Nanobody mutations against a Chitinophaga MmcQ-like protein

The surface in question on this MmcQ-like protein from Chitinophaga is a patch of strands and loops, where lysines and arginines lie among aromatic and aliphatic side chains. The binder is a 114-residue nanobody. All structures and outcomes here come from computational prediction, not from experiments.

Target: MFELIKEYCLSLPAVAVKEKRNGGLYFSVYDRLFCILYQDAPQQVAFKCTPEVFHFLISRPAIVPAPQLARYHWVQLERSDVFPFSDLAMQIHAAYDMERKAGEPQVNVIPVPRSAPAIYFPTR

Starting nanobody: QVQLVESGGGLVQVGGSLRLSCVVSGSISDDDLMGWYRQAPGKRREMVADIFDGVYKFYAGSVKGRFTISRDNAKKTSYLQMNNVKPEDTGVYYCRLGSDDDYWGQGTQVTVSS

Folding the sequences together gives this model.
């Protein structure tokens, strides 16, 4: 399960990974975190949700509000096999899409034809 | 013992800029969430920005695109860059360190004038 989740996250466009001393793999897109995968047993996983999905998931066994990140509607699975892999991949993809859209570079401030070049203003 | 000391508050004109600083005395871990909160008179304290692991940033919708949070790990300092300020940004700004316990600074006043 751990390797499947890791490979799935790495397959996503523009994803970056950072390994932390606590054994966590931190997956981000445009410097926006969307998934944390822990290597140590029990292998836990945390990801961002919509508010509706967050409240639904934390009512179920083995799913808790993620430490420090719960106010941003992150959940933590106390073990990675709480879901079949396909369902977990769908949740991770939704988290990725949410953060990708929020972090996507602004292409312009004024409406332009589709063929106009993109303009990016970096944030820090 | 952990202590947080804010600085950089003051008077700023609408549309202007101001940078707040928060110096942490003590240890900061990778799992700590550093942030800025604000409280206007008669209102509840609200989140403005958080930074997780020194790099991953979160903003309230009302400040997104105008404010930027950052952290200098070497100086144990968090910064809040406030640009294009509005009257509704007026309030006392508090630095927060979230760990096993929550730590708060004493606050710094920001007043936006026309």
């Amino acid at each position: 399960m751990f390797e499947l989740i890791k490979e799935y996250c790495l397959s996503l466009p523009a994803v970056a990974v950072k390994e932390k001393r606590n054994g966590g793999l931190y997956f981000s897109v445009y410097d926006r975190l969307f998934c944390i995968l822990y290597q140590d047993a029990p292998q836990q996983v945390a990801f961002k949700c919509t508010p509706e999905v967050f409240h639904f998931l934390i009512s179920r066994p083995a799913i808790v509000p993620a430490p420090q990140l719960a106010r941003y509607h992150w959940v933590q699975l106390e073990r990675s096999d709480v879901f079949p892999f396909s369902d977990l991949a769908m949740q991770i993809h939704a988290a990725y899409d949410m953060e990708r859209k929020a972090g996507e570079p602004q292409v312009n401030v004024i409406p332009v034809p589709r063929s106009a070049p993109a303009i990016y203003f970096p944030t820090r | 013992q952990v202590q947080l000391v804010e600085s950089g508050g003051g008077l700023v004109q609408v549309g202007g800029s101001l940078r707040l600083s928060c110096v942490v005395s003590g240890s900061i871990s990778d799992d700590d969430l550093m942030g800025w909160y604000r409280q206007a008179p008669g209102k509840r304290r609200e989140m403005v920005a958080d930074i997780f692991d020194g790099v991953y940033k979160f903003y309230a919708g009302s400040v997104k695109g105008r404010f930027t949070i950052s952290r200098d790990n070497a100086k144990k300092t968090s910064y809040l860059q406030m640009n294009n300020v509005k009257p509704e940004d007026t309030g006392v700004y508090y630095c927060r360190l979230g760990s096993d316990d929550d730590y708060w600074g004493q606050g710094t006043q920001v007043t936006v004038s026309s």

Numbering runs sequentially along each chain, without an antibody scheme. Every mutation is in the binder, and each mutant is compared with the parent, the best design so far. The first parent is the starting nanobody, which has no reliable predicted placement on the target.

1. Problem: Would you expect L to H at position 33 (CDR1) and Y to R at position 56 (CDR2) to help the binder engage the target? Solution: No, they are predicted to hinder engagement. Both introduce more polar side chains, but neither design docks convincingly, so contacts cannot explain the decline.

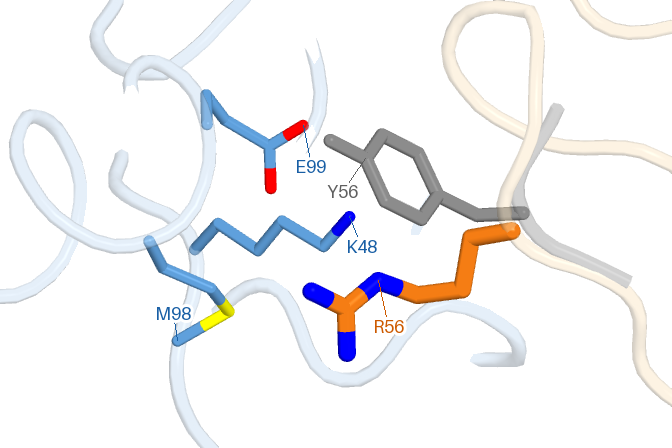
Y to R at position 56 near target K48, M98 and E99, with the parent overlaid on the mutant's pose, the old side chain gray, the new orange and target residues blue. These views use one predicted model apiece and draw its polar contacts as dashes; the discussion ignores those that don't recur across predictions.

2. Problem: Are Y to A at position 56 and F to L at position 58 neutral for binding? Solution: No, they are predicted to be detrimental. CDR2 gives up two aromatic rings, and the binder's placement remains uncertain.

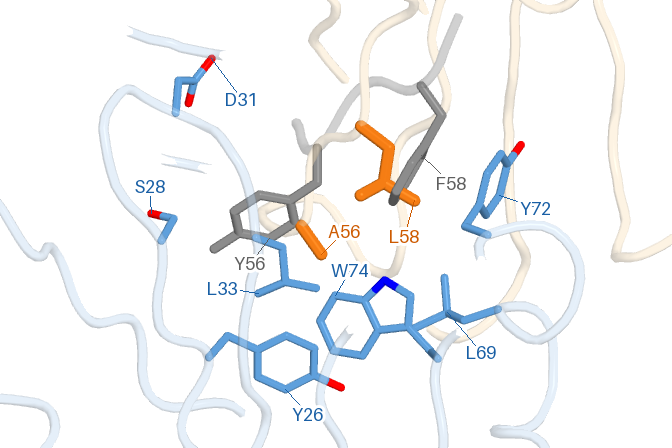
Y to A at position 56 and F to L at position 58, with target Y26, L33, L69 and Y72.

3. Problem: Predict the effect of L to E at position 33 and F to I at position 58 on complex formation. Solution: It is predicted to be disfavored. Adding an acid and trading a ring for a branched chain yields no dependable interface to interpret.

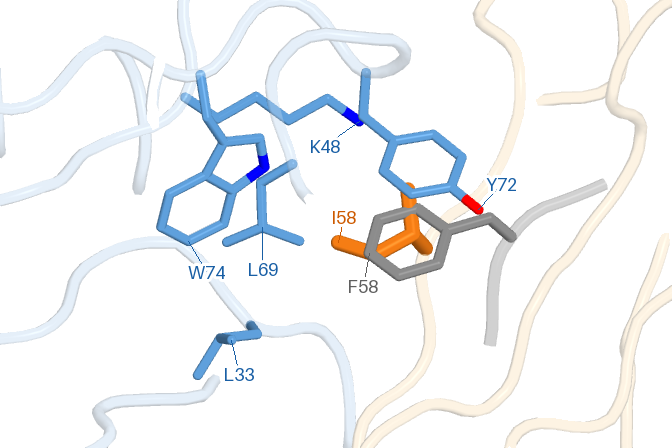
F to I at position 58, with target L33, L69, Y72 and W74.

4. Problem: Would L to F at position 33 and D to G at position 50 (CDR2) hurt the binder's grip? Solution: Yes, binding is expected to weaken. One site gains bulk and the other loses a carboxylate, but without a settled pose the cause is unclear.

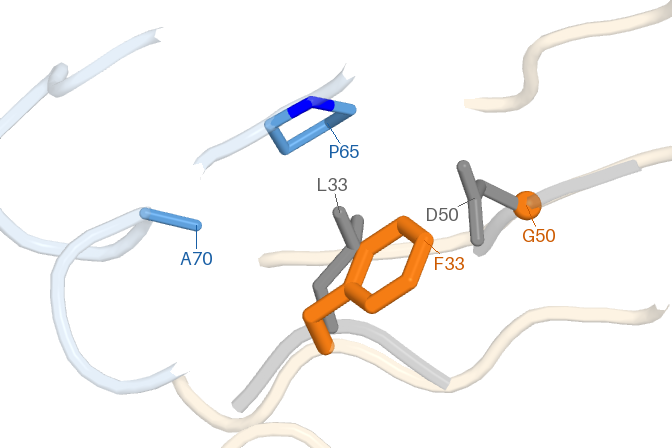
L to F at position 33 and D to G at position 50, overlaid near target P65 and A70.

5. Problem: Where does F to V at position 52 (CDR2) land relative to the parent? Solution: Below it in predicted binding. Valine offers less nonpolar surface than phenylalanine, though neither design is placed well enough to show what that costs.

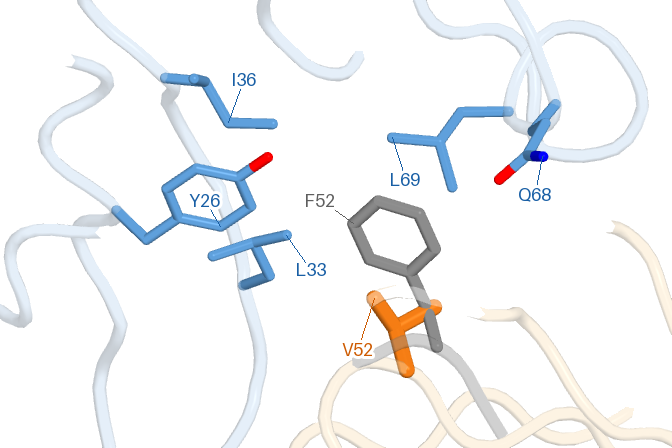
F to V at position 52, with target Y26, L33, I36 and L69.

6. Problem: Does G to L at position 98 (CDR3) strengthen binding? Solution: Yes, predicted binding is far stronger, and this mutant becomes the parent. A well-defined complex appears, with the leucine resting against target Q68. It probably helps by supplying packing surface where glycine has no side chain, and it may also steady the loop.

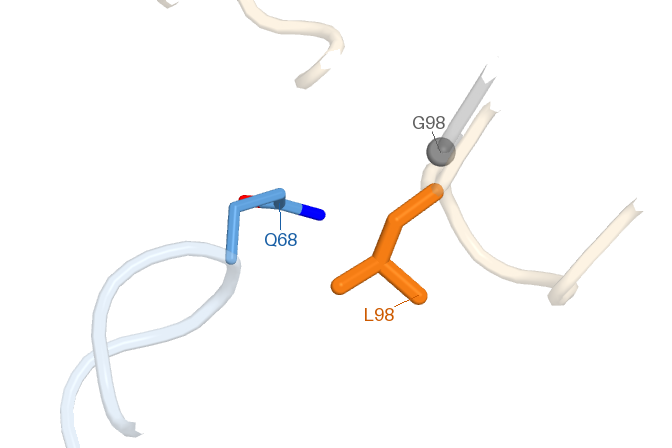
G to L at position 98, with target Q68.

7. Problem: Would you expect L to I at position 33 to help engagement? Solution: No, it is predicted to hinder engagement severely. Binder L33 also leans on target Q68, and with isoleucine the defined pose disappears. The two are equal in size and similarly hydrophobic, so shape probably matters: isoleucine branches closer to the backbone.

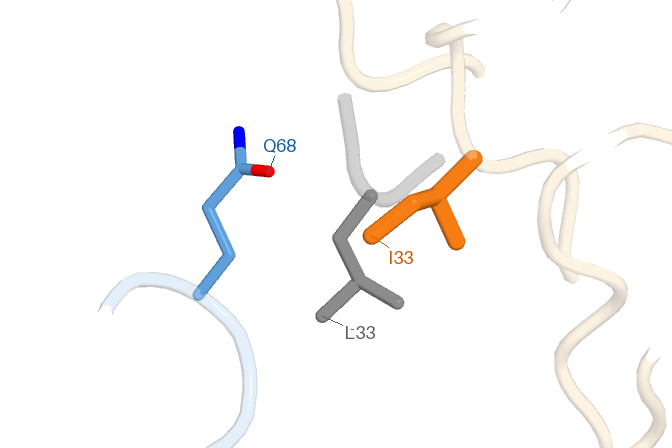
L to I at position 33, with target Q68.

8. Problem: Are F to R at position 58 and D to H at position 100 (CDR3) neutral? Solution: No, they are predicted to be highly detrimental. Binder F58 lies against target L69 and Y72, while D100 only grazes target Q68. The mutant has no reliable placement. Arginine plausibly suits that nonpolar spot poorly, especially near target R71, but the histidine may contribute.

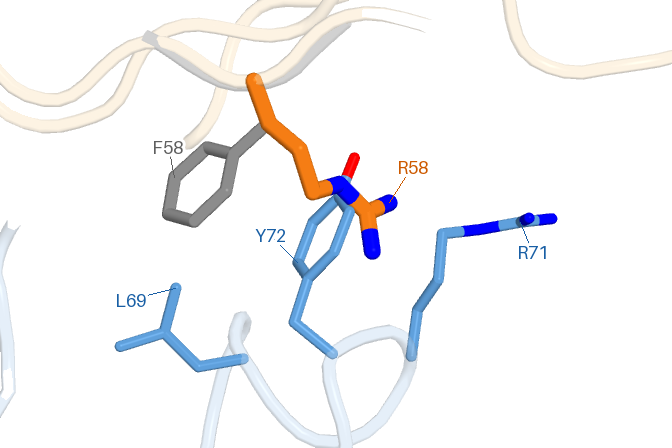
F to R at position 58, overlaid near target L69, R71 and Y72.

9. Problem: Predict the effect of F to N at position 52 and F to Y at position 58 on complex formation. Solution: It is predicted to be strongly disfavored, and the docking becomes uncertain. Binder F52 nestles among target Y26, L33 and L69, which a small polar amide would cover poorly. Tyrosine keeps a ring at 58, making asparagine the likelier cause.

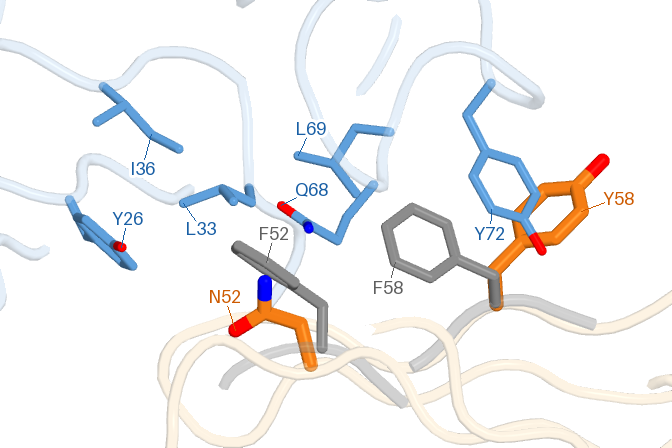
F to N at position 52 and F to Y at position 58, overlaid near target Y26, L33, L69 and Y72.

10. Problem: Would D to P at position 50 and D to T at position 53 (CDR2) hurt the grip? Solution: Yes, predicted binding weakens sharply. Binder D50 touches and hydrogen-bonds to target Y72, while D53 forms salt bridges with target K18 and K20 and rests on Y26. Losing both acids could explain why no stable pose remains, as could proline's constraint on the backbone.

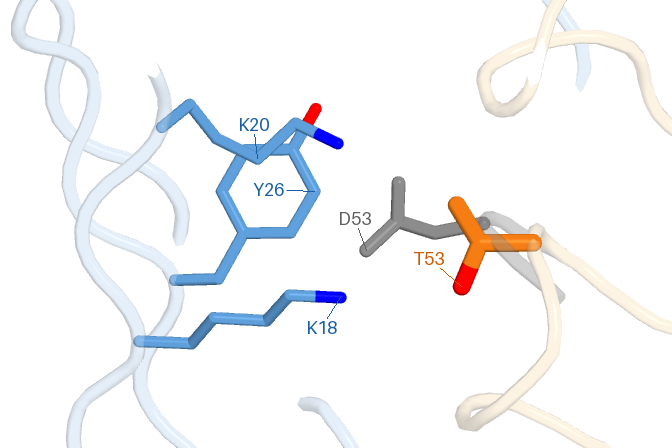
D to T at position 53, overlaid near target K18, K20 and Y26.

11. Problem: Where does the mutant with F to N at position 58 and L to V at position 98 land? Solution: Far below the parent in predicted binding, with no clear placement. Both mutations shrink a packing side chain, one against target L69 and Y72, the other against target Q68. Their effects cannot be separated.

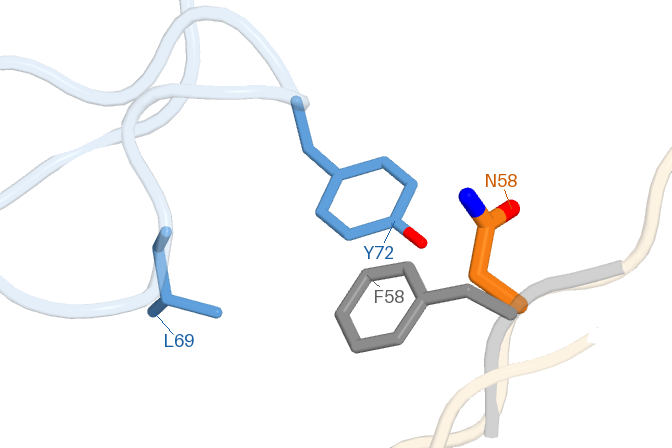
F to N at position 58, overlaid near target L69 and Y72.

12. Problem: Do D to N at position 30 (CDR1) and F to L at position 52 strengthen binding? Solution: No, predicted binding gets much weaker and the pose is unresolved. Asparagine lacks the charge for binder D30's salt bridge with target K20. Leucine stays hydrophobic but may not replace the broad ring against target Y26, L33 and L69.

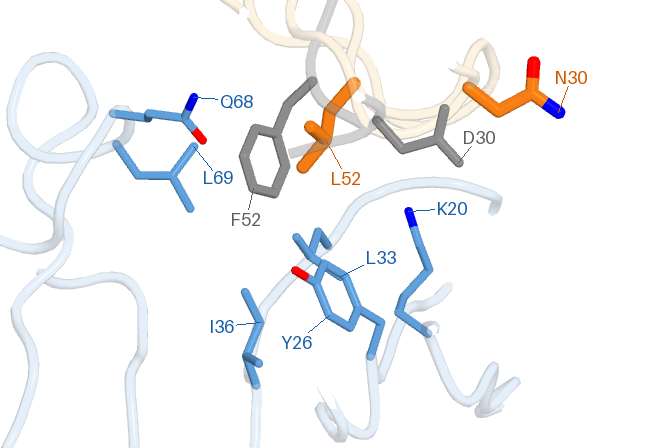
D to N at position 30 and F to L at position 52, with target K20, Y26, L33 and L69.

13. Problem: Would you expect S to F at position 29 (CDR1) and V to E at position 55 (CDR2) to help engagement? Solution: Yes, they are predicted to help, and both carry forward. Valine merely brushes target K18, whereas glutamate lies along it and forms salt bridges with both K18 and K20. Meanwhile, binder D30 loses its bridge to target K20, D53 its bridge to K18, and binder D31 its hydrogen bond to target Y26. Position 29 makes no lasting contact either way, so glutamate is the likelier, though unproven, source of the gain.

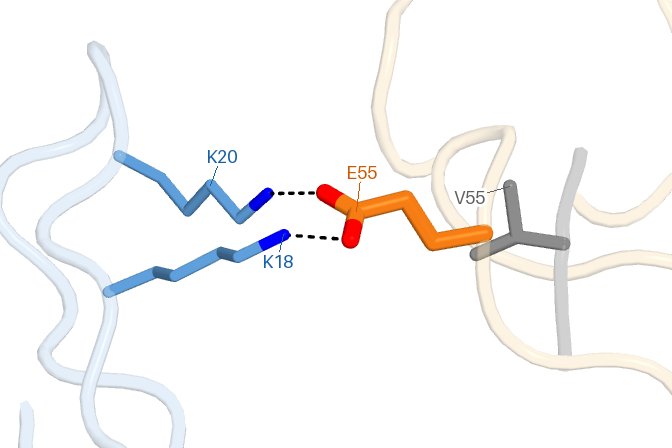
V to E at position 55, with target K18 and K20.

14. Problem: Are F to G at position 52 and Y to D at position 59 (CDR2) neutral? Solution: No, they are predicted to be very detrimental, leaving no trustworthy pose. Binder F52 now reaches target Y26, L33, I36, Q68 and L69, and glycine would leave that space empty. Binder Y59 has no consistent target contact, although replacing it could disturb the nanobody itself.

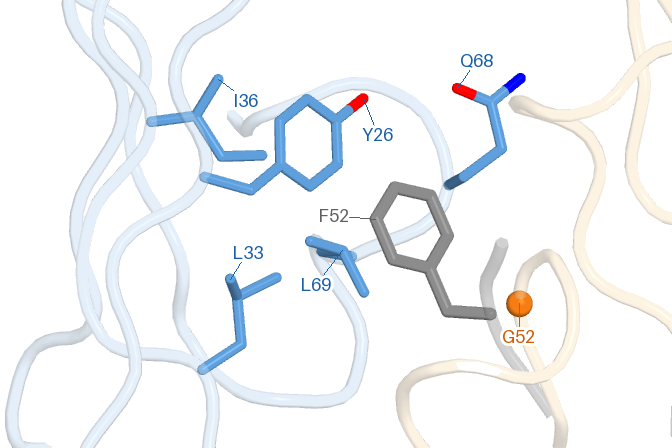
F to G at position 52, overlaid near target Y26, L33, I36, Q68 and L69.

15. Problem: Predict the effect of K to T at position 57 (CDR2) and F to Y at position 58 on complex formation. Solution: It is predicted to be favored, and this mutant becomes the parent. Tyrosine preserves the packing on target L69 and Y72, position 57 makes no steady contact before or after, and binder D30 gains a salt bridge with target R21. Removing a positive charge may suit this basic surface, but the contacts do not single out either mutation.

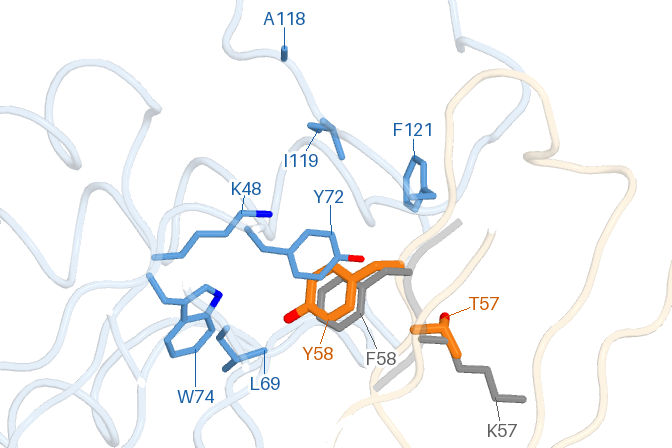
K to T at position 57 and F to Y at position 58, with target K48, L69, Y72 and W74.

16. Problem: Would L to S at position 98 and D to G at position 100 hurt the grip? Solution: Yes, binding is expected to weaken, although the pose survives. Serine hydrogen-bonds to target Q68 in place of leucine's packing, and glycine, unlike the aspartate in this parent, just brushes Q68. Binder S99 loses its backbone hydrogen bond to that residue. The new polar contact apparently fails to repay these losses.

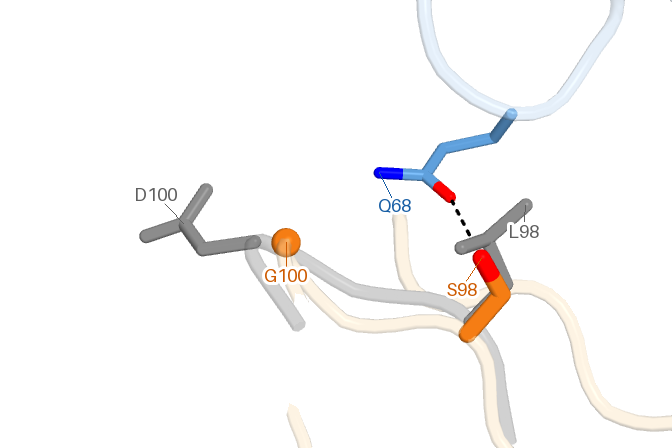
L to S at position 98 and D to G at position 100, with target Q68.

17. Problem: Where does the mutant with F to M at position 52 and Y to S at position 58 land? Solution: Far below the parent in predicted binding, without a credible pose. Flexible methionine replaces the ring amid target Y26, L33, I36, Q68 and L69, and serine is probably too small to cover target L69 and Y72. Either could be responsible.

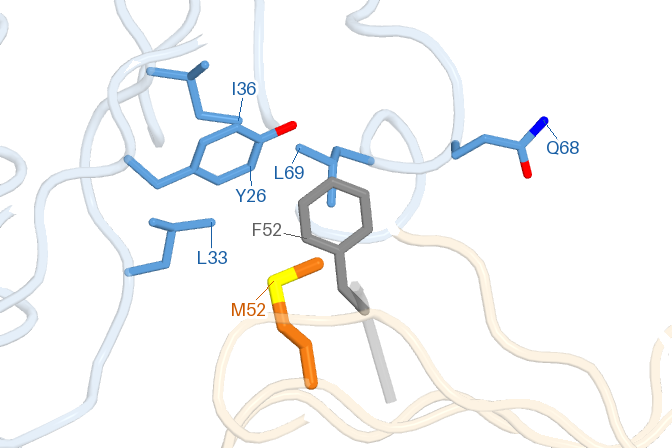
F to M at position 52, with target Y26, L33, I36, Q68 and L69.

18. Problem: Do D to E at position 53 and Y to W at position 58 strengthen binding? Solution: No, predicted binding stays about the same, and the parent is kept. Glutamate still rests on target K20 and Y26, but trades the K20 salt bridge for a hydrogen bond to Y26. Tryptophan covers target L69 and Y72 as tyrosine does, suggesting room for a larger ring. Binder D30 loses its bridge to target R21, and Y37 its packing on target R71.

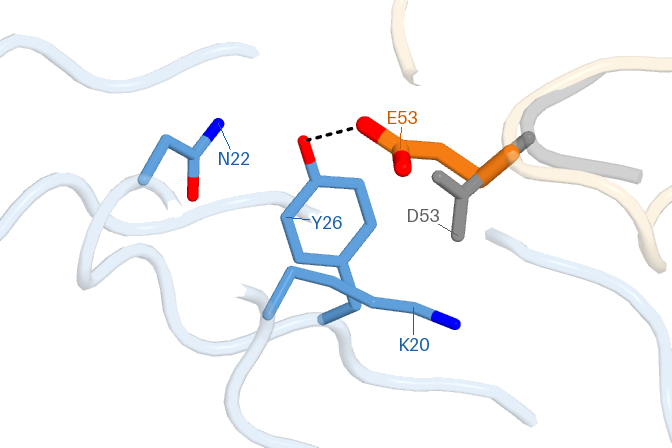
D to E at position 53, with target K20, N22 and Y26.

19. Problem: Would you expect D to S at position 31 (CDR1) and L to R at position 33 to help engagement? Solution: No, they are predicted to hinder it greatly, and the placement becomes unreliable. Binder D31 only skims target N22, Y26 and Q68, whereas binder L33 sits against Q68. A long, charged arginine probably fits poorly where even isoleucine is unfavorable, though serine may share the blame.

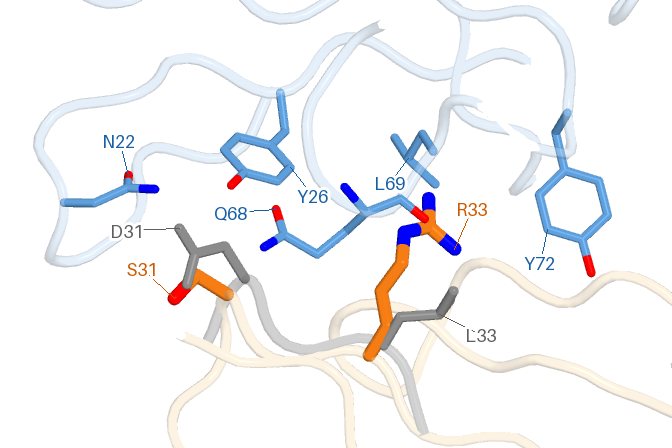
D to S at position 31 and L to R at position 33, overlaid near target N22, Y26 and Q68.

The best design overall is mutant 15, with a confidently modelled interface and far better predicted binding than the start. It carries G to L at position 98, S to F at 29, V to E at 55, K to T at 57 and F to Y at 58.

Final nanobody: QVQLVESGGGLVQVGGSLRLSCVVSGSIFDDDLMGWYRQAPGKRREMVADIFDGEYTYYAGSVKGRFTISRDNAKKTSYLQMNNVKPEDTGVYYCRLLSDDDYWGQGTQVTVSS

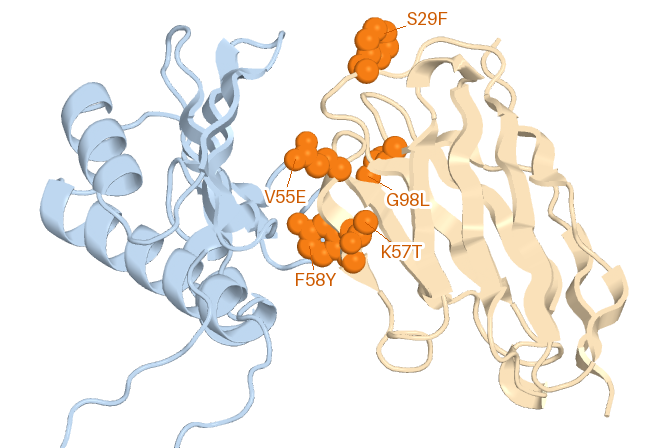
The final complex, with the target pale blue, the binder pale orange and the side chains that differ from the start as orange spheres.

The predictions favor a binder with an aromatic core: phenylalanine at 52 against target Y26, L33, I36, Q68 and L69, and a ring at 58 against target L69 and Y72. Binder Y56 adds packing on target L33. Around target Q68, they favor leucines at binder positions 33 and 98, supported by a backbone hydrogen bond from S99.

Acids suit the basic edge, where binder D30 pairs with target R21, D53 with K20, and E55 with K18 and K20. Binder D50 hydrogen-bonds to target Y72, while framework residues Y37 and M47 meet target R71. Binder R96 also lies near R71, a possible repulsion left untested.

The predictions argue against replacing F52 or binder L33, removing the ring at 58, shrinking L98, or neutralizing the acids at 30, 50 and 53. Much of this rests on paired mutations, so the clearest single-residue evidence is for F52, L33 and L98.